# Side-chain edits to an antibody Fv against a Providencia helix-turn-helix protein

The site on this DNA-binding helix-turn-helix protein from Providencia posed a mixed chemical problem. Acidic side chains and exposed backbone lay beside nonpolar patches, so a binder had to accommodate charged, polar and greasy surfaces within one footprint.

Target sequence: MNNNHTISEIIGHKIKFIRERKKLPLQEVADAVGIDEMQQIRYEKGQSRIPIDKLKQYADYFGINMVTFFIFTEVEKKKIREHVKKTEKFIS

Starting Fv: VH: QVKLVESGGGVVQPGRSLRLSCEASGFTSNNSAMHWVRQAPGKGLEWVAVIFLLSGKTYYADSVKGRFTISRDNSKNTVFMQMDSLRAEDTAVYYCHRTAPFLRQPLDYWGQGTLVTVSS VL: DIQMTQSPSTLSASVGDRVTITCRASQFISIYLAWYQQKPGKAPKLLIYKASSLQSGVPSRFSGSGSETHFTLTISSLQPDDVATYYCQEYRYRPSTFGQGTKVEIK

Residues are numbered sequentially along each chain, not by an antibody numbering scheme. All structures and binding effects were computed, not measured, and may be mistaken.

At the start, heavy-chain CDR-H1 and CDR-H2 covered target D31–I35, Q57, D60 and Y61. CDR-H3 and light-chain CDR-L1 lay around target L24 and P25, while light-chain R94 paired with target E28 and D31. Each mutant was built from, and compared with, the working design, meaning the best one up to that point.

## 1. Heavy-chain L54→I and R104→A

Heavy-chain L54→I with R104→A was predicted to improve binding. In CDR-H2, I54 rested against target Q57, D60 and Y61, as leucine had. Neither arginine nor alanine at CDR-H3 position 104 made lasting contact with the target. The contacts therefore did not explain the gain, and neither edit could be credited alone. Both entered the working design.

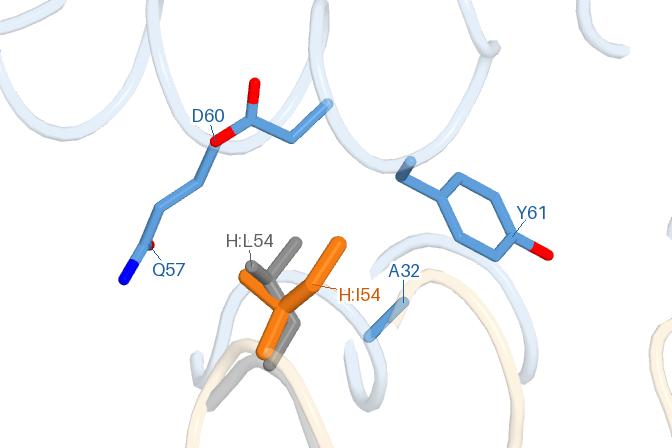
Heavy-chain L54→I is shown near target A32, Q57, D60 and Y61, with the old side chain gray, the new one orange and target residues blue. Only one of the repeated predictions is pictured each time, with dashes for its possible hydrogen bonds; a bond that most other predictions lack is treated as absent in the text.

## 2. Heavy-chain N31→R

With heavy-chain N31→R, the Fv was predicted to bind more loosely. This CDR-H1 asparagine had lain against target Y61 and hydrogen-bonded to its backbone. Arginine reached target D60, Y61 and G63 but lost that bond and formed no salt bridge with D60. A short, well-placed polar group appeared to be worth more than wider contact. N31 was retained.

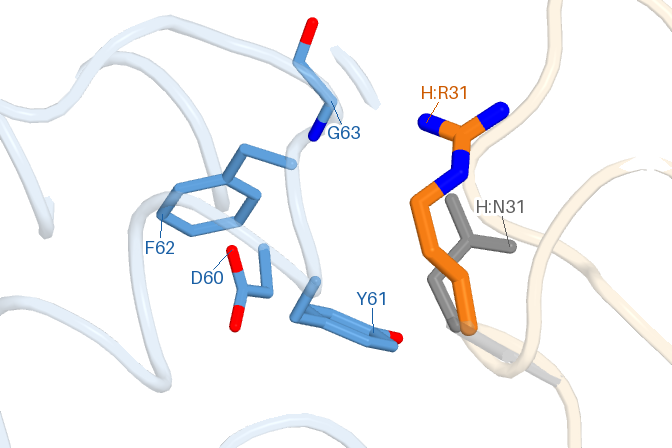
Heavy-chain N31→R is shown with target D60, Y61, F62 and G63.

## 3. Heavy-chain N31→F and Y59→D, light-chain R94→K

The predicted consequence of heavy-chain N31→F and Y59→D with light-chain R94→K was a large loss in complex formation. The mutant could not be placed reliably, leaving its contacts unknown. Phenylalanine could not reproduce the side-chain hydrogen bond of N31. Aspartate replaced a CDR-H2 tyrosine that had hydrogen-bonded to target D31, potentially setting acid against acid. Lysine kept the charge of R94 but not its forked guanidinium group. Any of these could have contributed, and none was kept.

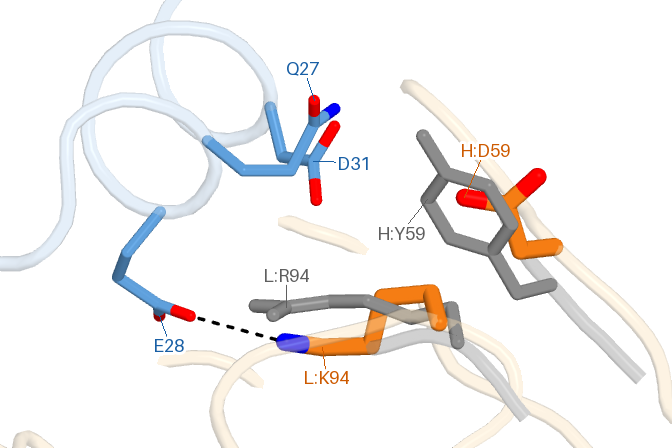
Light-chain R94→K and heavy-chain Y59→D are shown with target Q27, E28 and D31.

## 4. Heavy-chain F52→S and S55→Y

The modelled grip of the heavy-chain F52→S, S55→Y mutant was far looser than before. In CDR-H2, F52 had covered target D31 and A32, while S55 had hydrogen-bonded to their backbone and touched target V33. No dependable bound arrangement emerged. The pair may have opened a gap at one position and crowded the other, and it was discarded.

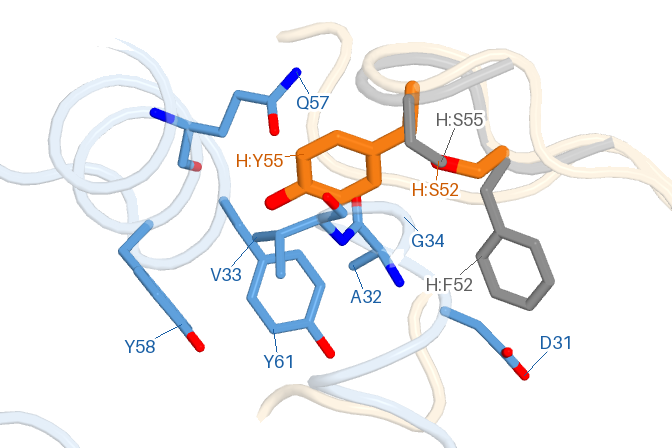
Heavy-chain S55→Y and F52→S are overlaid on the earlier design's pose, with target D31, A32, V33, G34, Q57, Y58 and Y61.

## 5. Heavy-chain Y59→F and F102→I, light-chain Y32→K

Heavy-chain Y59→F and F102→I with light-chain Y32→K made predicted binding much worse. The mutant's position on the target was uncertain. The edits removed the Y59 hydroxyl that bonded to target D31, the F102 ring that lay against target K22, L24, Y61 and F62, and the Y32 ring over target L24 and P25. Losing aromatic cover was a plausible cause, although the effects could not be separated. The working design stood.

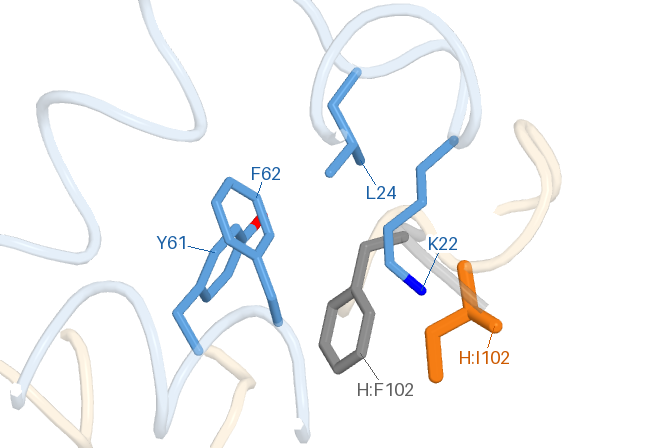
Heavy-chain F102→I is shown with target K22, L24, Y61 and F62.

## 6. Heavy-chain P101→K

After heavy-chain P101→K, the Fv was expected to bind far more loosely. This CDR-H3 proline had only grazed target L24 and E28, and the mutant yielded no trustworthy complex. Lysine might have seemed a natural partner for E28, but its charge may have been poorly accommodated beside L24, or the loop may have shifted. The edit was rejected.

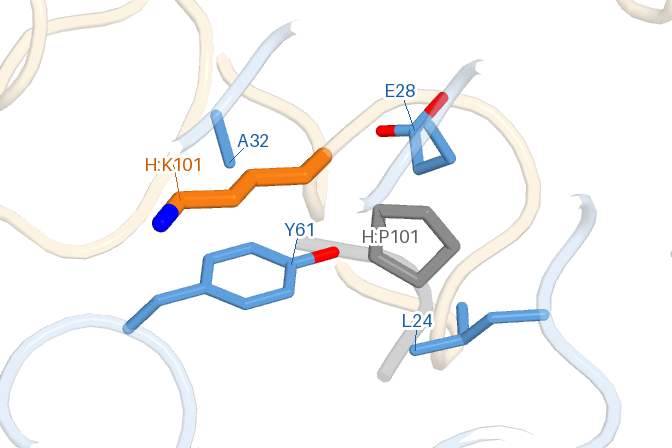
Heavy-chain P101→K is overlaid on the earlier design's pose, with target L24, E28, A32 and Y61.

## 7. Heavy-chain S55→T, K57→L and P101→Q

For heavy-chain S55→T, K57→L and P101→Q together, the computed effect on complex formation was a large loss. Again the binding geometry was unresolved. K57, in CDR-H2, had formed a salt bridge with target D31 and a hydrogen bond to the backbone of target I35, and a leucine side chain could supply neither. Threonine added a branch near the target backbone, and glutamine put another polar group at position 101. No single cause was isolated, and all three were dropped.

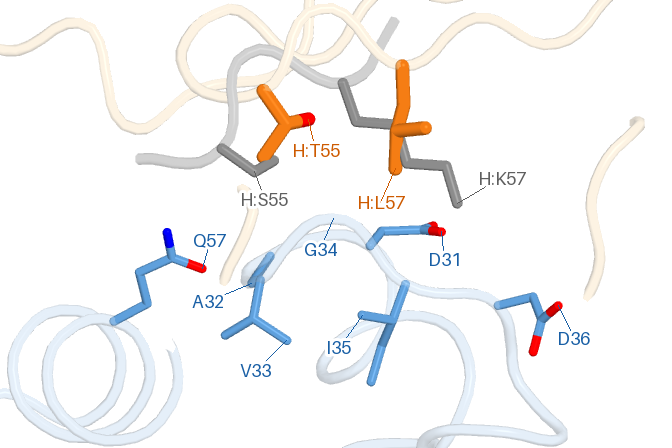
Heavy-chain S55→T and K57→L are shown with target D31, A32, V33, G34, I35, D36 and Q57.

## 8. Heavy-chain S55→A

The heavy-chain S55→A mutant had a tighter predicted grip than the working design. Alanine gave up serine's hydrogen bonds to the backbone of target D31 and A32 but stayed against target V33. Those bonds may not have repaid the cost of stripping water from the hydroxyl, whereas a methyl group could fit without that penalty. The edit was carried forward.

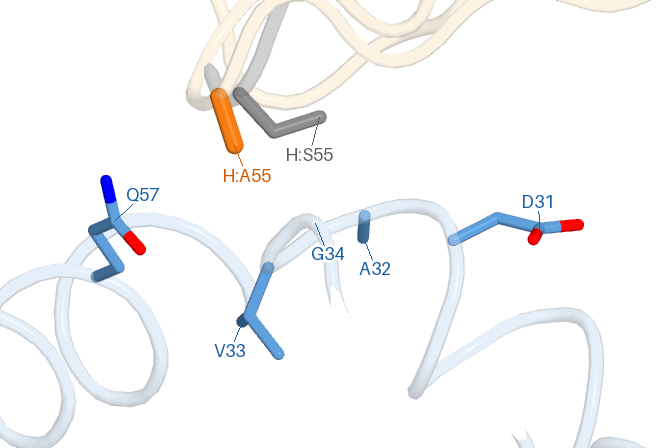
Heavy-chain S55→A is shown with target D31, A32, V33, G34 and Q57.

## 9. Heavy-chain F52→S

On its own, heavy-chain F52→S was predicted to weaken binding greatly. Serine traded the ring's cover of target D31 and A32 for a hydrogen bond to the D31 backbone. Light-chain Y32 gained a hydrogen bond to the backbone of target L24, and light-chain R94 gained contacts with target Q27 but lost its salt bridge to target E28. The new bonds apparently could not replace the ring and that ion pair. F52 stayed.

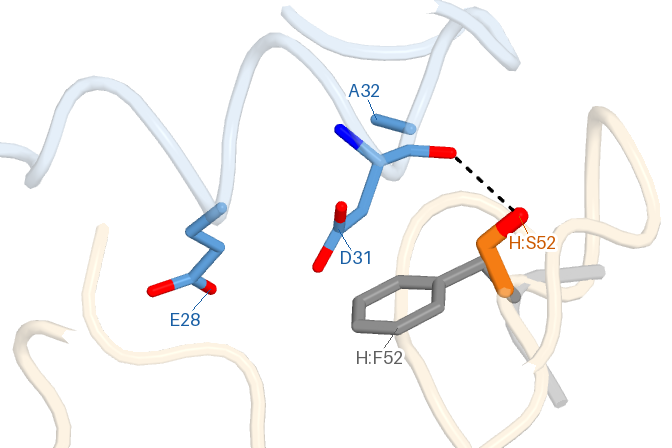
Heavy-chain F52→S is shown with target E28, D31 and A32.

## 10. Heavy-chain P101→L, light-chain I31→D and Y93→R

Carrying heavy-chain P101→L with light-chain I31→D and Y93→R, the Fv was predicted to bind more tightly. None of the new side chains held a persistent target contact. Previously, P101 had brushed target L24 and E28, I31 in CDR-L1 had brushed target K23, and Y93 in CDR-L3 had stood clear. Heavy-chain F102, however, left target Y61 and gained contact with target P25 and E28. The benefit may thus have been indirect, through repositioning of CDR-H3, and could not be assigned to one edit. All three joined the working design.

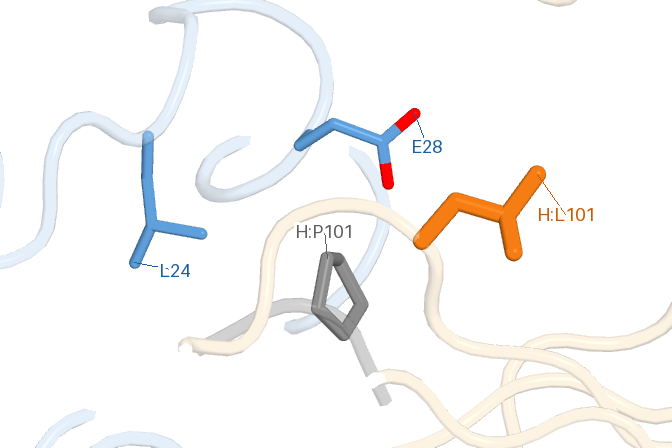
Heavy-chain P101→L is shown with target L24 and E28.

## 11. Light-chain R94→Y

The predicted result of light-chain R94→Y was a large loss in complex formation. From CDR-L3, arginine had made salt bridges with both target E28 and D31, whereas tyrosine only skimmed D31. These acids lie one helical turn apart, an arrangement that suits a single guanidinium group, and a neutral ring could not balance their charge. R94 was retained.

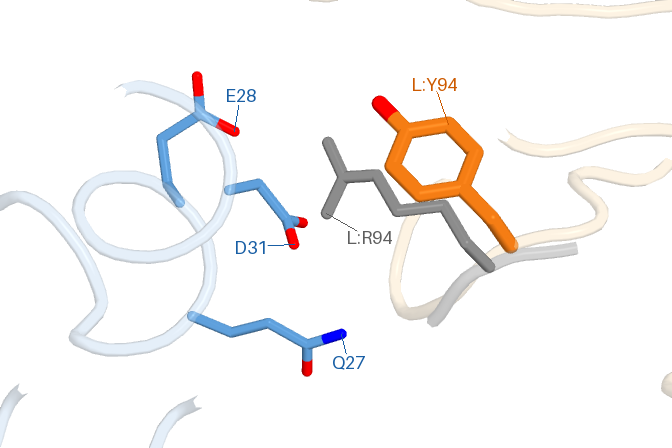
Light-chain R94→Y is shown with target Q27, E28 and D31.

## 12. Light-chain Y32→F and Y91→K

The light-chain Y32→F, Y91→K mutant's computed grip was much looser than before. F32 preserved the contact with target P25, but K91 in CDR-L3 lost tyrosine's marginal contact with target E28 and formed no salt bridge. Heavy-chain F102 lost contact with target P25 and E28, while heavy-chain L101 came against E28. This suggested that one or both tyrosines helped position CDR-H3. Neither edit was adopted.

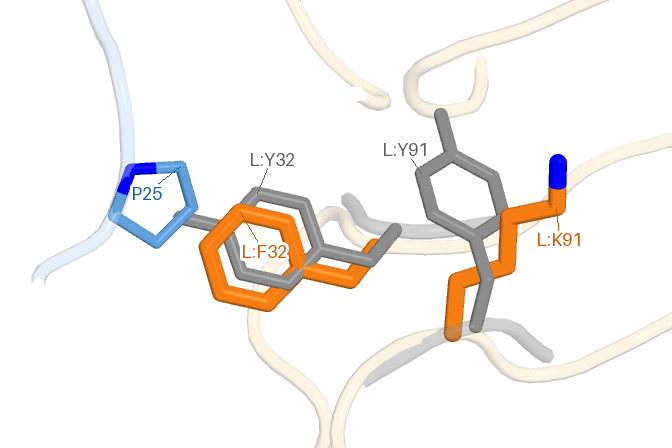
Light-chain Y32→F and Y91→K are shown with target P25.

## 13. Heavy-chain N31→K and light-chain R94→I

Heavy-chain N31→K with light-chain R94→I was expected to leave binding far worse. K31 lost the hydrogen bond to the backbone of target Y61 and only grazed target D60, Y61 and G63. I94 gave up both salt bridges for a faint contact with target D31. Each change echoed an earlier single edit at its position, so both probably contributed. The working design was unchanged.

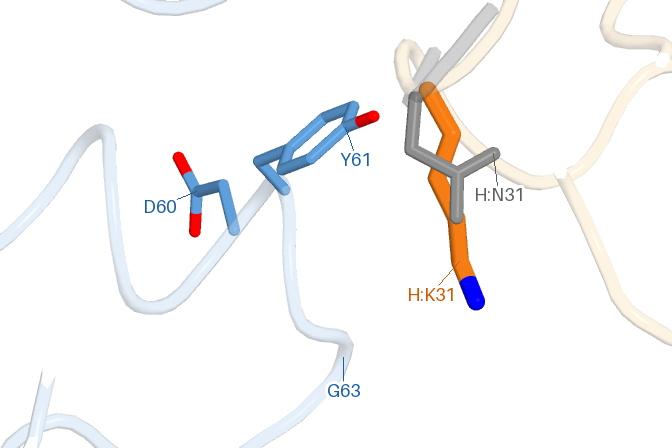
Heavy-chain N31→K is shown with target D60, Y61 and G63.

## 14. Heavy-chain I54→D

With heavy-chain I54→D, the Fv was modelled as binding far more loosely. Isoleucine had fitted against target Q57, D60 and Y61. Aspartate lost that fit and brought a negative charge close to D60, so repulsion probably compounded the loss of nonpolar contact. I54 was kept.

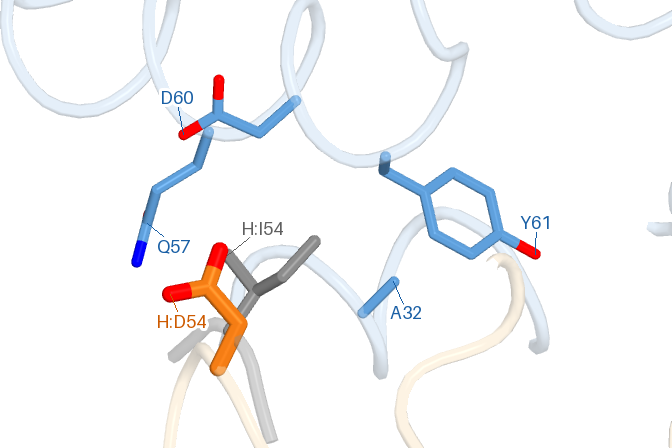
Heavy-chain I54→D is shown with target A32, Q57, D60 and Y61.

## 15. Heavy-chain F52→L

For heavy-chain F52→L, the expected effect on complex formation was a large loss. The mutant had no well-defined placement on the target. Together with the serine result, this suggested that hydrophobicity alone was insufficient and that target D31 and A32 were better covered by a broad, flat ring. The edit was set aside.

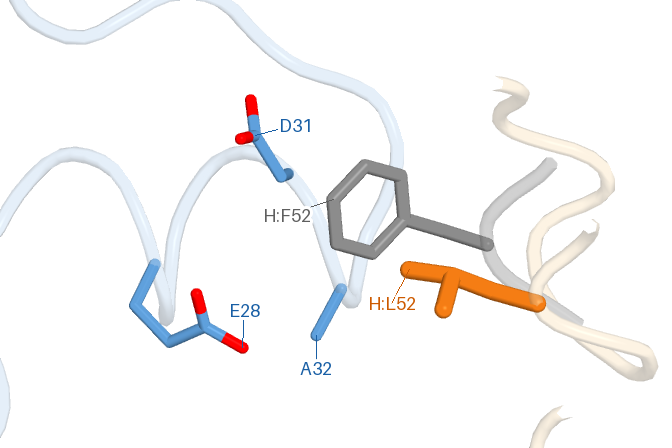
Heavy-chain F52→L is shown with target E28, D31 and A32.

## 16. Heavy-chain I54→A, A55→G and F102→Y

The predicted grip of the heavy-chain I54→A, A55→G, F102→Y mutant was far looser than before. A54 lost contact with target D60 and Y61 and only brushed target A32 and Q57. G55 exchanged contact with target V33 for a backbone-to-backbone hydrogen bond with target A32. Y102 kept phenylalanine's contacts with target L24, P25 and E28. Lost bulk in CDR-H2 was the more evident explanation, although a cost from the added hydroxyl was not excluded. None was carried forward.

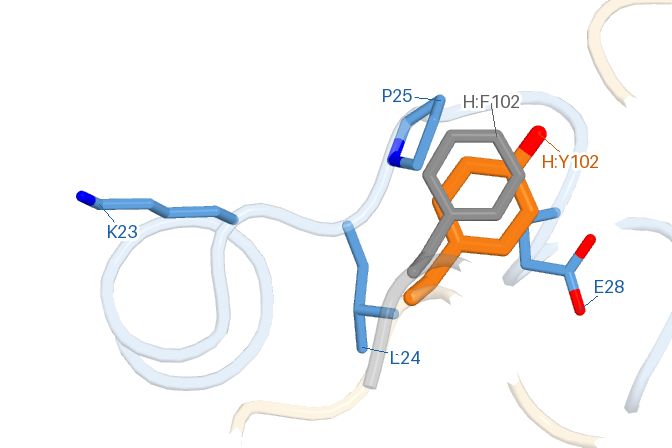
Heavy-chain F102→Y is shown with target K23, L24, P25 and E28.

## The resulting design and what the site favors

The best design overall was mutant 10, which carried heavy-chain L54→I, S55→A, P101→L and R104→A with light-chain I31→D and Y93→R. It was predicted to bind far better than the starting Fv, and its interface was modelled with confidence.

Final Fv: VH: QVKLVESGGGVVQPGRSLRLSCEASGFTSNNSAMHWVRQAPGKGLEWVAVIFLIAGKTYYADSVKGRFTISRDNSKNTVFMQMDSLRAEDTAVYYCHRTALFLAQPLDYWGQGTLVTVSS VL: DIQMTQSPSTLSASVGDRVTITCRASQFISDYLAWYQQKPGKAPKLLIYKASSLQSGVPSRFSGSGSETHFTLTISSLQPDDVATYYCQEYRRRPSTFGQGTKVEIK

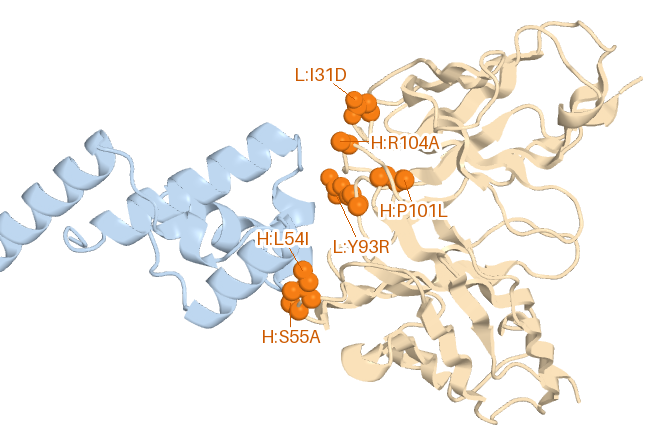
The whole final complex is shown with the target pale blue, the binder pale orange and side chains that differ from the start as orange spheres.

The predictions favored a binder organized around target E28 and D31, with arginine at light-chain 94 bridging both acids and phenylalanine at heavy-chain 52 covering D31 and A32. Heavy-chain 54 suited a branched nonpolar residue against target Q57, D60 and Y61. Heavy-chain 55 favored alanine beside target V33, and heavy-chain 31 favored asparagine bonded to the target Y61 backbone.

Heavy-chain K57 and Y59 supplied further polar contacts to target D31, while the rings of heavy-chain F102 and light-chain Y32 covered the target L24–P25 patch. These four were edited only in combinations, so the case for keeping them was less direct.

The predictions argued against an acid near target D60, a smaller side chain at heavy-chain 52, a neutral residue at light-chain 94, and long basic residues at heavy-chain 31 or lysine at heavy-chain 101. Neither added positive charge nor extra hydrogen bonds guaranteed a gain, and the favored designs kept the salt bridges while preserving a close nonpolar fit around them.